A phenylalanine in a loop, next to a valine and an aspartate, marks one side of the binding site on the target, a DUF2922 domain-containing protein from Bacillota. The site also takes in an alanine-rich helix face and a strand that leads into a charged loop. A minibinder of 91 residues meets this surface with its first and third helices and adjoining loops.

Target sequence: MDVVRTLELRFANEAGRTVTIRVAEPRENLTAAEIEAAMNAIVDADVFISAGGDLVEPVGARLVAREVTEYEFGA

Starting binder: MKLVKSAENLFKAFAIVFKKDEKVFKELEKLGKSFIKLAEKLAKKNPEKAEKVIRKYARYLIAAMEKKISEKDFKKLAKKLIKEMEKELKQ

Structure prediction before any mutation:
Amino acid sequence: MDVVRTLELRFANEAGRTVTIRVAEPRENLTAAEIEAAMNAIVDADVFISAGGDLVEPVGARLVAREVTEYEFGA
Amino acid sequence: MKLVKSAENLFKAFAIVFKKDEKVFKELEKLGKSFIKLAEKLAKKNPEKAEKVIRKYARYLIAAMEKKISEKDFKKLAKKLIKEMEKELKQ
């Protein structure tokens, strides 16, 4: 069973657009508090440049898990 | 200086969310601590150069989190920045 996990960190930028940083294969057992702390650290770094300006604040995060099962017939 | 603290905060974010392969993580943690220590020293001597180096480091960290560059490539790039800072501190 293969599961691929991506943690999507969503921020608002100065233009009011949502910018997403996608963390590949994030640490397991991340708490909401840890995710929020990481997102605030990224905003506070003030060094990430997007097309719409600097990141202003976190707006959300989600963990996306993709599972692929392949079925073979008559092989 | 605020920029050095921003780099420390970005590394903390990286450390919180990055995949736990213990050997790779420990190497990256040591590299990050070395980078921040040198960046603090450089910021006192040449704040403009420190800013440029810290911004490059930040971009490499985010790229690594997104797997746009490999961990191996990140280590190579970060070590290059460390050498650049060491050169500047010798002058």

All structures and effects on binding described here are computational judgments of a modelled interface, not measurements. Each mutant is made from, and compared with, the best design so far, called the baseline.

## Mutant 1: R55L/K67I

Binder R55, in helix 3, grazes target D46 and V47, while the loop residue K67 rests on target A24 and forms a salt bridge with target E25. Against the target, R55L/K67I is predicted to perform worse than the baseline.

The mutant cannot be placed reliably, so its contacts are unknown. Removing two positive charges near acidic target residues may be the cost, but neither replacement can be singled out.

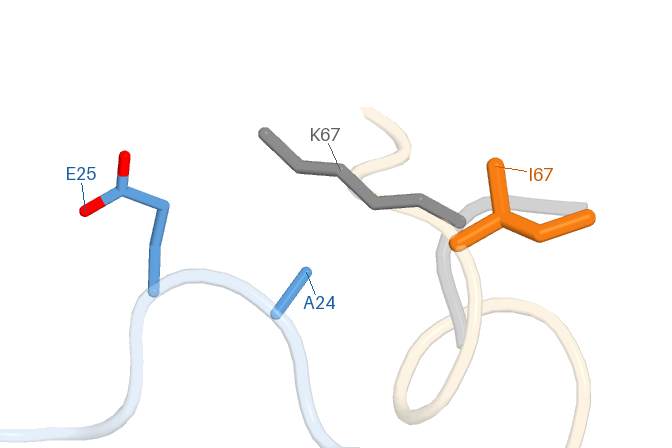
Binder K67I near target A24 and E25, with the old side chain gray, the new one orange and target residues blue. Here and below, any dashes link polar atoms that lie close in one sampled model; the text goes by what most predictions agree on, which may be fewer bonds.

## Mutant 2: S6A/E66K

In binder helix 1, S6 hydrogen-bonds to the backbone of target D44 and A45; in helix 3, E66 lies against target I21. After S6A/E66K, the binder is expected to bind more loosely.

Again no dependable arrangement emerges. Alanine lacks serine's hydrogen-bonding hydroxyl, which is a plausible cause, although the charge reversal may also matter.

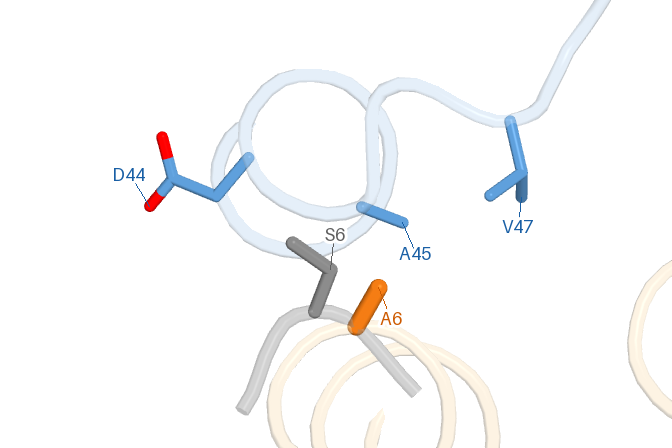
Binder S6A beside target D44, A45 and V47.

## Mutant 3: V17A/A58D

Binder V17, in helix 1, contacts target V23 and shares a backbone hydrogen bond with target R27. Binder A58, in helix 3, touches target V47. In a word, the predicted effect of V17A/A58D is neutral, and the baseline stays.

A17 only brushes target V23 and E25, while D58 keeps the contact with target V47. Helix 1 also loses contacts with target A41 and E34. Either these losses cost little or the aspartate offsets them.

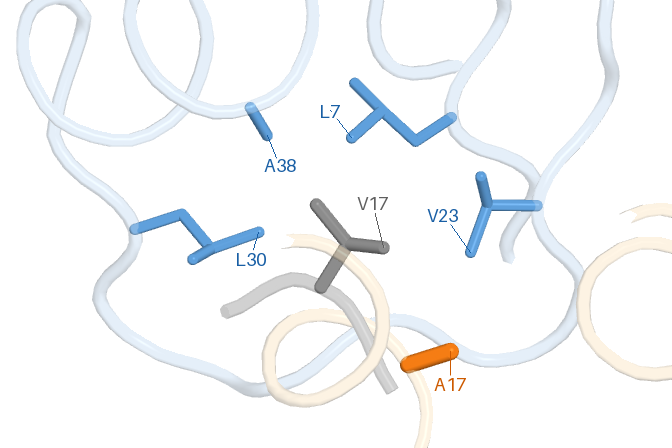
Binder V17A among target L7, V23, L30 and A38.

## Mutant 4: K20I/E66Q

The binder's loop residue K20 lies against target R27, bringing like charges together, and E66 contacts target I21. K20I/E66Q is computed to perform on par with the baseline and is not kept.

I20 makes no lasting contact, Q66 skims target I21, R22 and A24, and binder K67 settles against target E25. Any relief of repulsion may be cancelled by poorer packing.

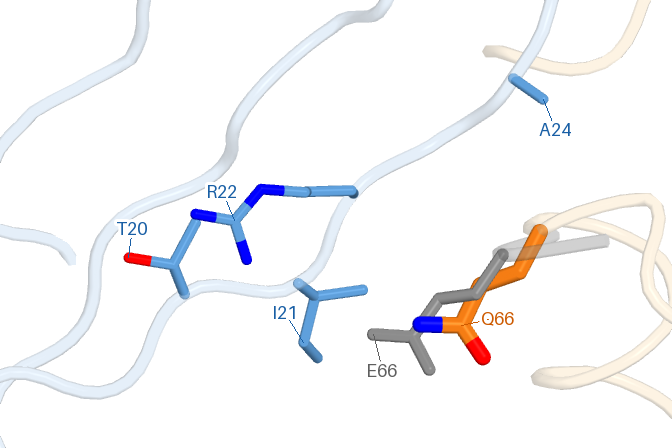
Binder E66Q near target T20, I21, R22 and A24.

## Mutant 5: F18K/K19A

At the end of binder helix 1, F18 scarcely reaches target R27, and K19, in the following loop, forms a salt bridge with target E25. After F18K/K19A, the binder is predicted to bind tighter, and both replacements enter the baseline.

K18 lies along target V23 and hydrogen-bonds to the backbone of target A24. A19 only grazes target R27, and binder I62 gains contact with target I49. Lysine plausibly suits this strand because its hydrocarbon stem can pack while its amine reaches a carbonyl, though its share of the gain is not isolated.

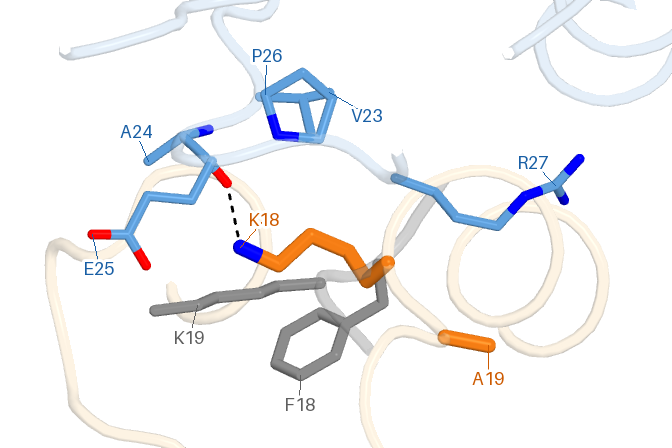
Binder F18K/K19A along target V23 through R27.

## Mutant 6: A13W/I16D

Both positions lie in binder helix 1. A13 fits against target A38 and I42; I16 covers target E34, A37 and A38 and makes a backbone hydrogen bond to target R27. The one-word prediction for A13W/I16D is worse.

W13 reaches target L9, V23 and A38, but binder V17 and K18 lose their packing against target V23. D16 retains only the hydrogen bond. The large ring may displace its neighbours, and aspartate may be unwelcome near target E34.

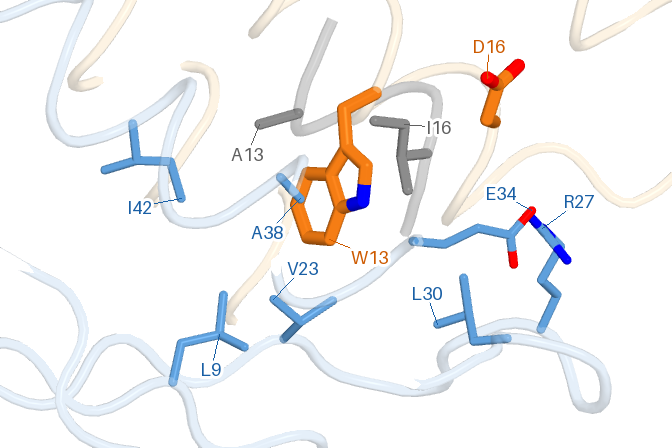
Binder A13W/I16D with target L9, V23, R27, E34, A38 and I42.

## Mutant 7: R55K

In the current baseline, binder R55 leans on target F48. Against the target, R55K is predicted to match the baseline, which is retained.

K55 has no persistent contact, and a salt bridge between binder K20 and target E25 disappears. Neither interaction seems to contribute much here, at least while position 55 stays positive.

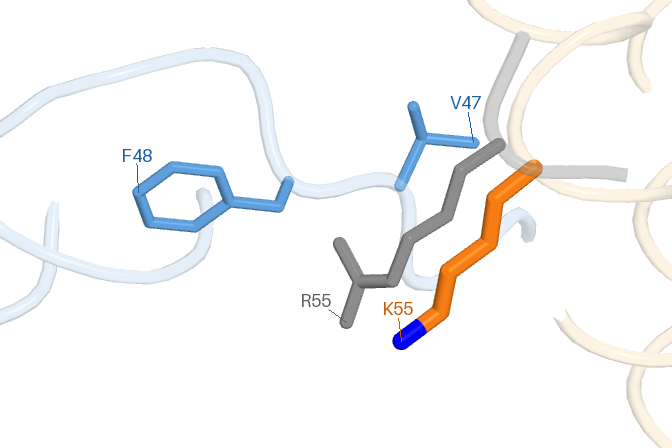
Binder R55K near target V47 and F48.

## Mutant 8: L3K/L10K

In binder helix 1, L3 lightly touches target V47, and L10 sits against target I42 and A45. After L3K/L10K, the binder is expected to bind far more loosely.

No trustworthy placement is found. A lysine at position 10 would face a nonpolar patch, shedding water without gaining a partner for its charge. That is the likelier cause, but L3K may contribute.

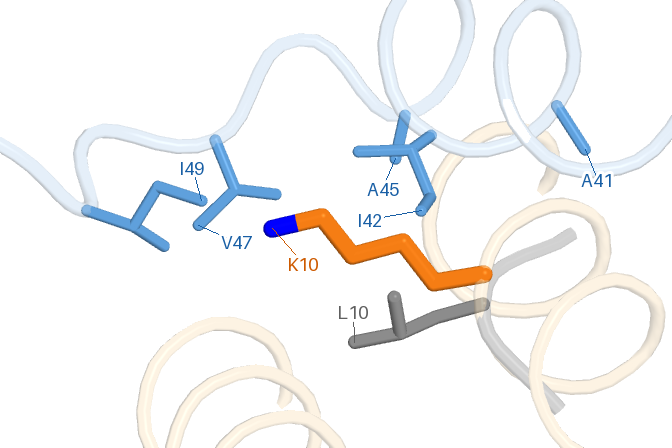
Binder L10K among target A41, I42, A45, V47 and I49.

## Mutant 9: V17A

Binder V17, still touching target V23 and bonded through its backbone to target R27, is now replaced alone. Summed up in a word, the computed result of V17A is worse.

A17 makes only glancing contacts with target V23, E25, P26 and R27. Binder K18, K20 and I62 lose their packing against target V23, E25 and I49, respectively. Valine's branched side chain probably seats this end of the helix. The neutral result in mutant 3 may reflect compensation by A58D, or the absence of K18 at that stage.

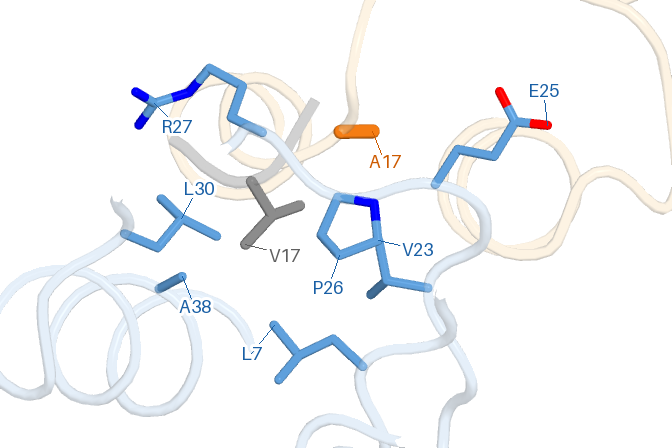
Binder V17A with target V23, E25, P26, R27 and L30.

## Mutant 10: A58M

Binder A58, in helix 3, has no stable contact with the target in this baseline. A58M is predicted to outperform the baseline and is carried forward.

M58 reaches target V47, suggesting that a long, flexible, nonpolar side chain fills a gap left by alanine. Elsewhere, binder V17 meets target L7 and binder A19 forms a backbone hydrogen bond with target E25, while binder N9 and K20 let go of target A41 and E25.

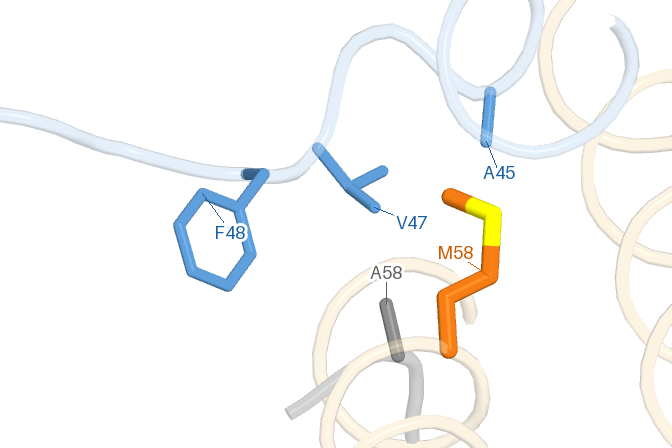
Binder A58M beside target A45, V47 and F48.

## Mutant 11: I62L/K67G

Binder I62, in helix 3, now lacks a consistent partner, whereas K67 lies on target A24 and E25 and forms a salt bridge with the latter. After I62L/K67G, modelled binding is tighter, and the pair joins the baseline.

L62 packs against target F48, and G67 just brushes target A24. Binder K12 and I16 gain contacts with target A41 and A37, although the recent contacts of binder V17 with target L7 and binder A19 with target E25 lapse. Leucine branches farther from the backbone than isoleucine and may fit the ring better. Whichever replacement helps, the salt bridge appears dispensable here.

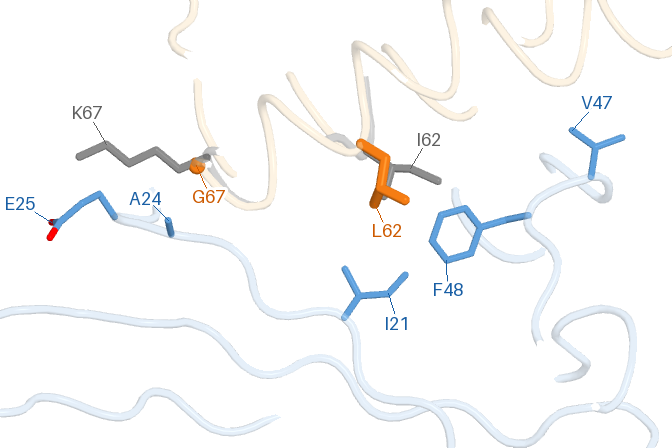
Binder I62L/K67G with target I21, A24, E25, V47 and F48.

## Mutant 12: R55K/K56A

Neither R55 nor K56, in binder helix 3, holds a contact with the target at this stage. The prediction for R55K/K56A is, in a word, neutral, and the baseline is unchanged.

K55 and A56 are equally unengaged, which probably explains the lack of effect.

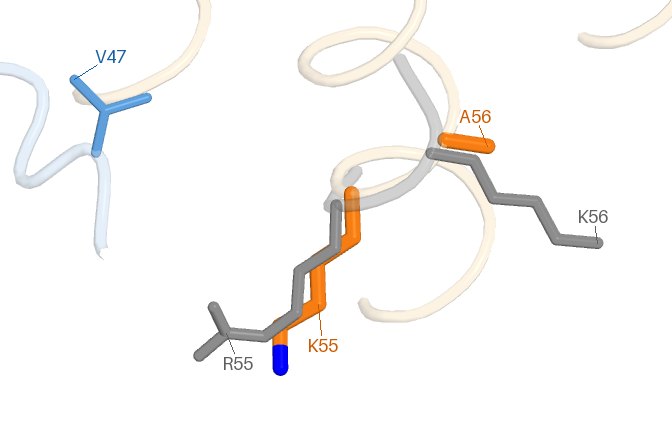
Binder R55K/K56A near target V47.

## Mutant 13: S6N/I16T

Binder S6 touches target A45 and hydrogen-bonds to its backbone. Binder I16 covers target E34, A37 and A38, with a backbone hydrogen bond to target R27. Against the target, S6N/I16T is computed to perform better and becomes the baseline.

N6 shifts both its packing and its hydrogen bond to target D44. T16 keeps target E34 and the bond to target R27. Binder L10 regains target I42 and A45, and V17 reaches target L30, while binder N9 releases target D44 and A45. A longer polar residue at one end and a smaller branched one at the other may together let helix 1 seat its nonpolar face more closely.

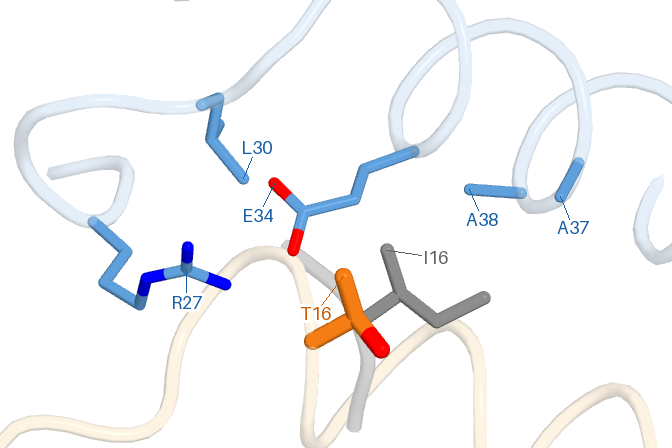
Binder I16T with target R27, L30, E34, A37 and A38.

## Mutant 14: A19W/R59W

The binder's loop residue A19 grazes target R27, and R59, in helix 3, rests on target V47. After A19W/R59W, predicted binding is much looser.

Neither ring finds substantial contact: W19 skims target R27 and W59 skims target F48. Binder N6 moves from target D44 to A45, and V17 loses target L30, although A13 gains target I42. The added bulk may shift the binder while sacrificing the arginine's packing.

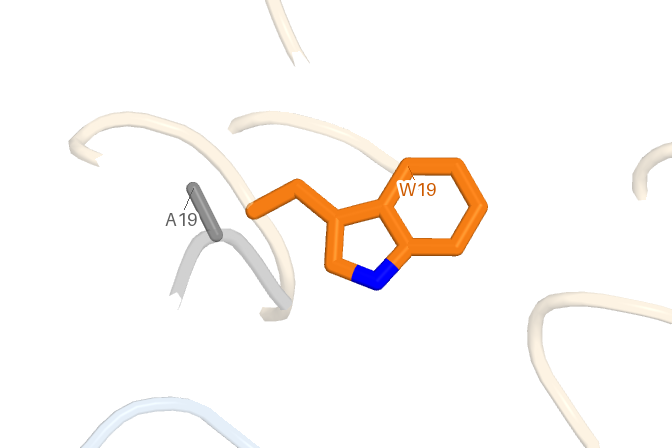
Binder A19W, with no target residue close enough to be drawn.

## Mutant 15: R59V/E66Y

In binder helix 3, R59 contacts target V47 and E66 contacts target I21. Put briefly, R59V/E66Y is predicted to be far worse.

Y66 still meets target I21, but V59 has no settled contact. Binder N6 and L10 lose target D44 and I42, while N9 moves onto target D44 and A45. Both mutants lacking R59 fare badly, suggesting that its reach or charge matters, though neither changes it alone.

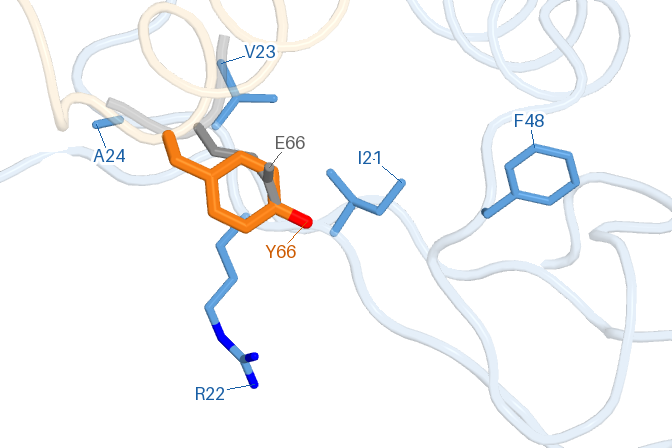
Binder E66Y beside target I21 through A24 and F48.

## Mutant 16: R55M/E66H

Binder R55 now hydrogen-bonds to the backbone of target D46 and lies against target V47; E66 remains on target I21. R55M/E66H is predicted to perform worse than the baseline.

M55 makes no sustained contact, and H66 trades packing for a hydrogen bond to the backbone of target R22. Binder N6 and L10 again lose target D44 and I42. Methionine cannot reproduce arginine's charge or hydrogen bond, which may explain part of the decline.

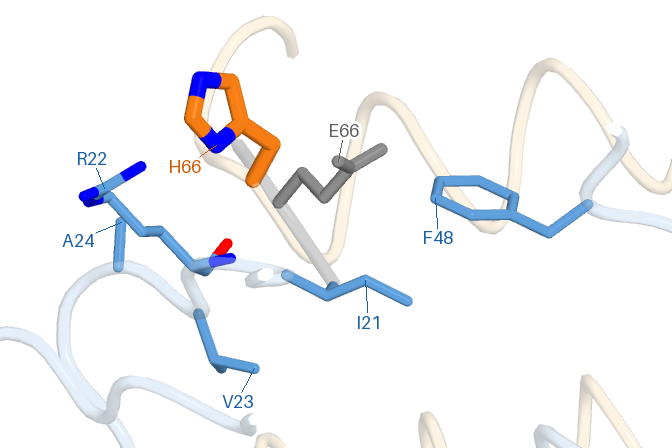
Binder E66H beside target I21 through A24 and F48.

## The resulting design

The best design overall is mutant 13, which carries S6N/I16T/F18K/K19A/A58M/I62L/K67G. It is predicted to bind far better than the starting binder, and its interface is modelled with confidence.

Final binder: MKLVKNAENLFKAFATVKAKDEKVFKELEKLGKSFIKLAEKLAKKNPEKAEKVIRKYMRYLLAAMEGKISEKDFKKLAKKLIKEMEKELKQ

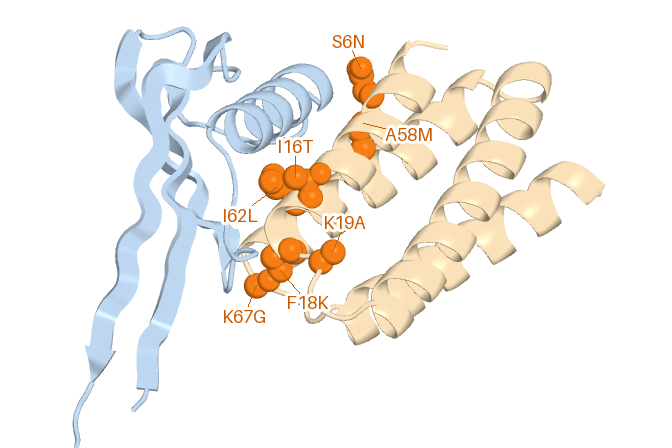
The final complex, with the target pale blue, the binder pale orange and side chains that differ from the start as orange spheres.

The predictions favor a nonpolar centre bordered by hydrogen bonds to the target's backbone. In binder helix 1, leucine at 10 covers target I42 and A45, a small residue at 13 fits target A38, and valine at 17 meets target V23 and L30. Polar side chains suit the margins: asparagine at 6 for the backbone of target D44, threonine at 16 beside target E34, and lysine at 18 for target V23 and the backbone of A24.

In binder helix 3, they favor methionine at 58 against target A45 and V47, and leucine at 62 against target I21 and F48. Long, positive side chains at 55 and 59 suit the loop around target V47. Binder M65 pairs its backbone with target A24, and no mutant replacing binder E66 improves the prediction.

The predictions argue against shrinking position 17. On the less certain evidence of paired replacements, they also discourage charge at 10, a large ring at 13 with an acid at 16, removal of the hydrogen-bonding group at 6, and loss of the arginine at 59. Salt bridges to target E25 appear expendable when close packing and backbone hydrogen bonds take their place.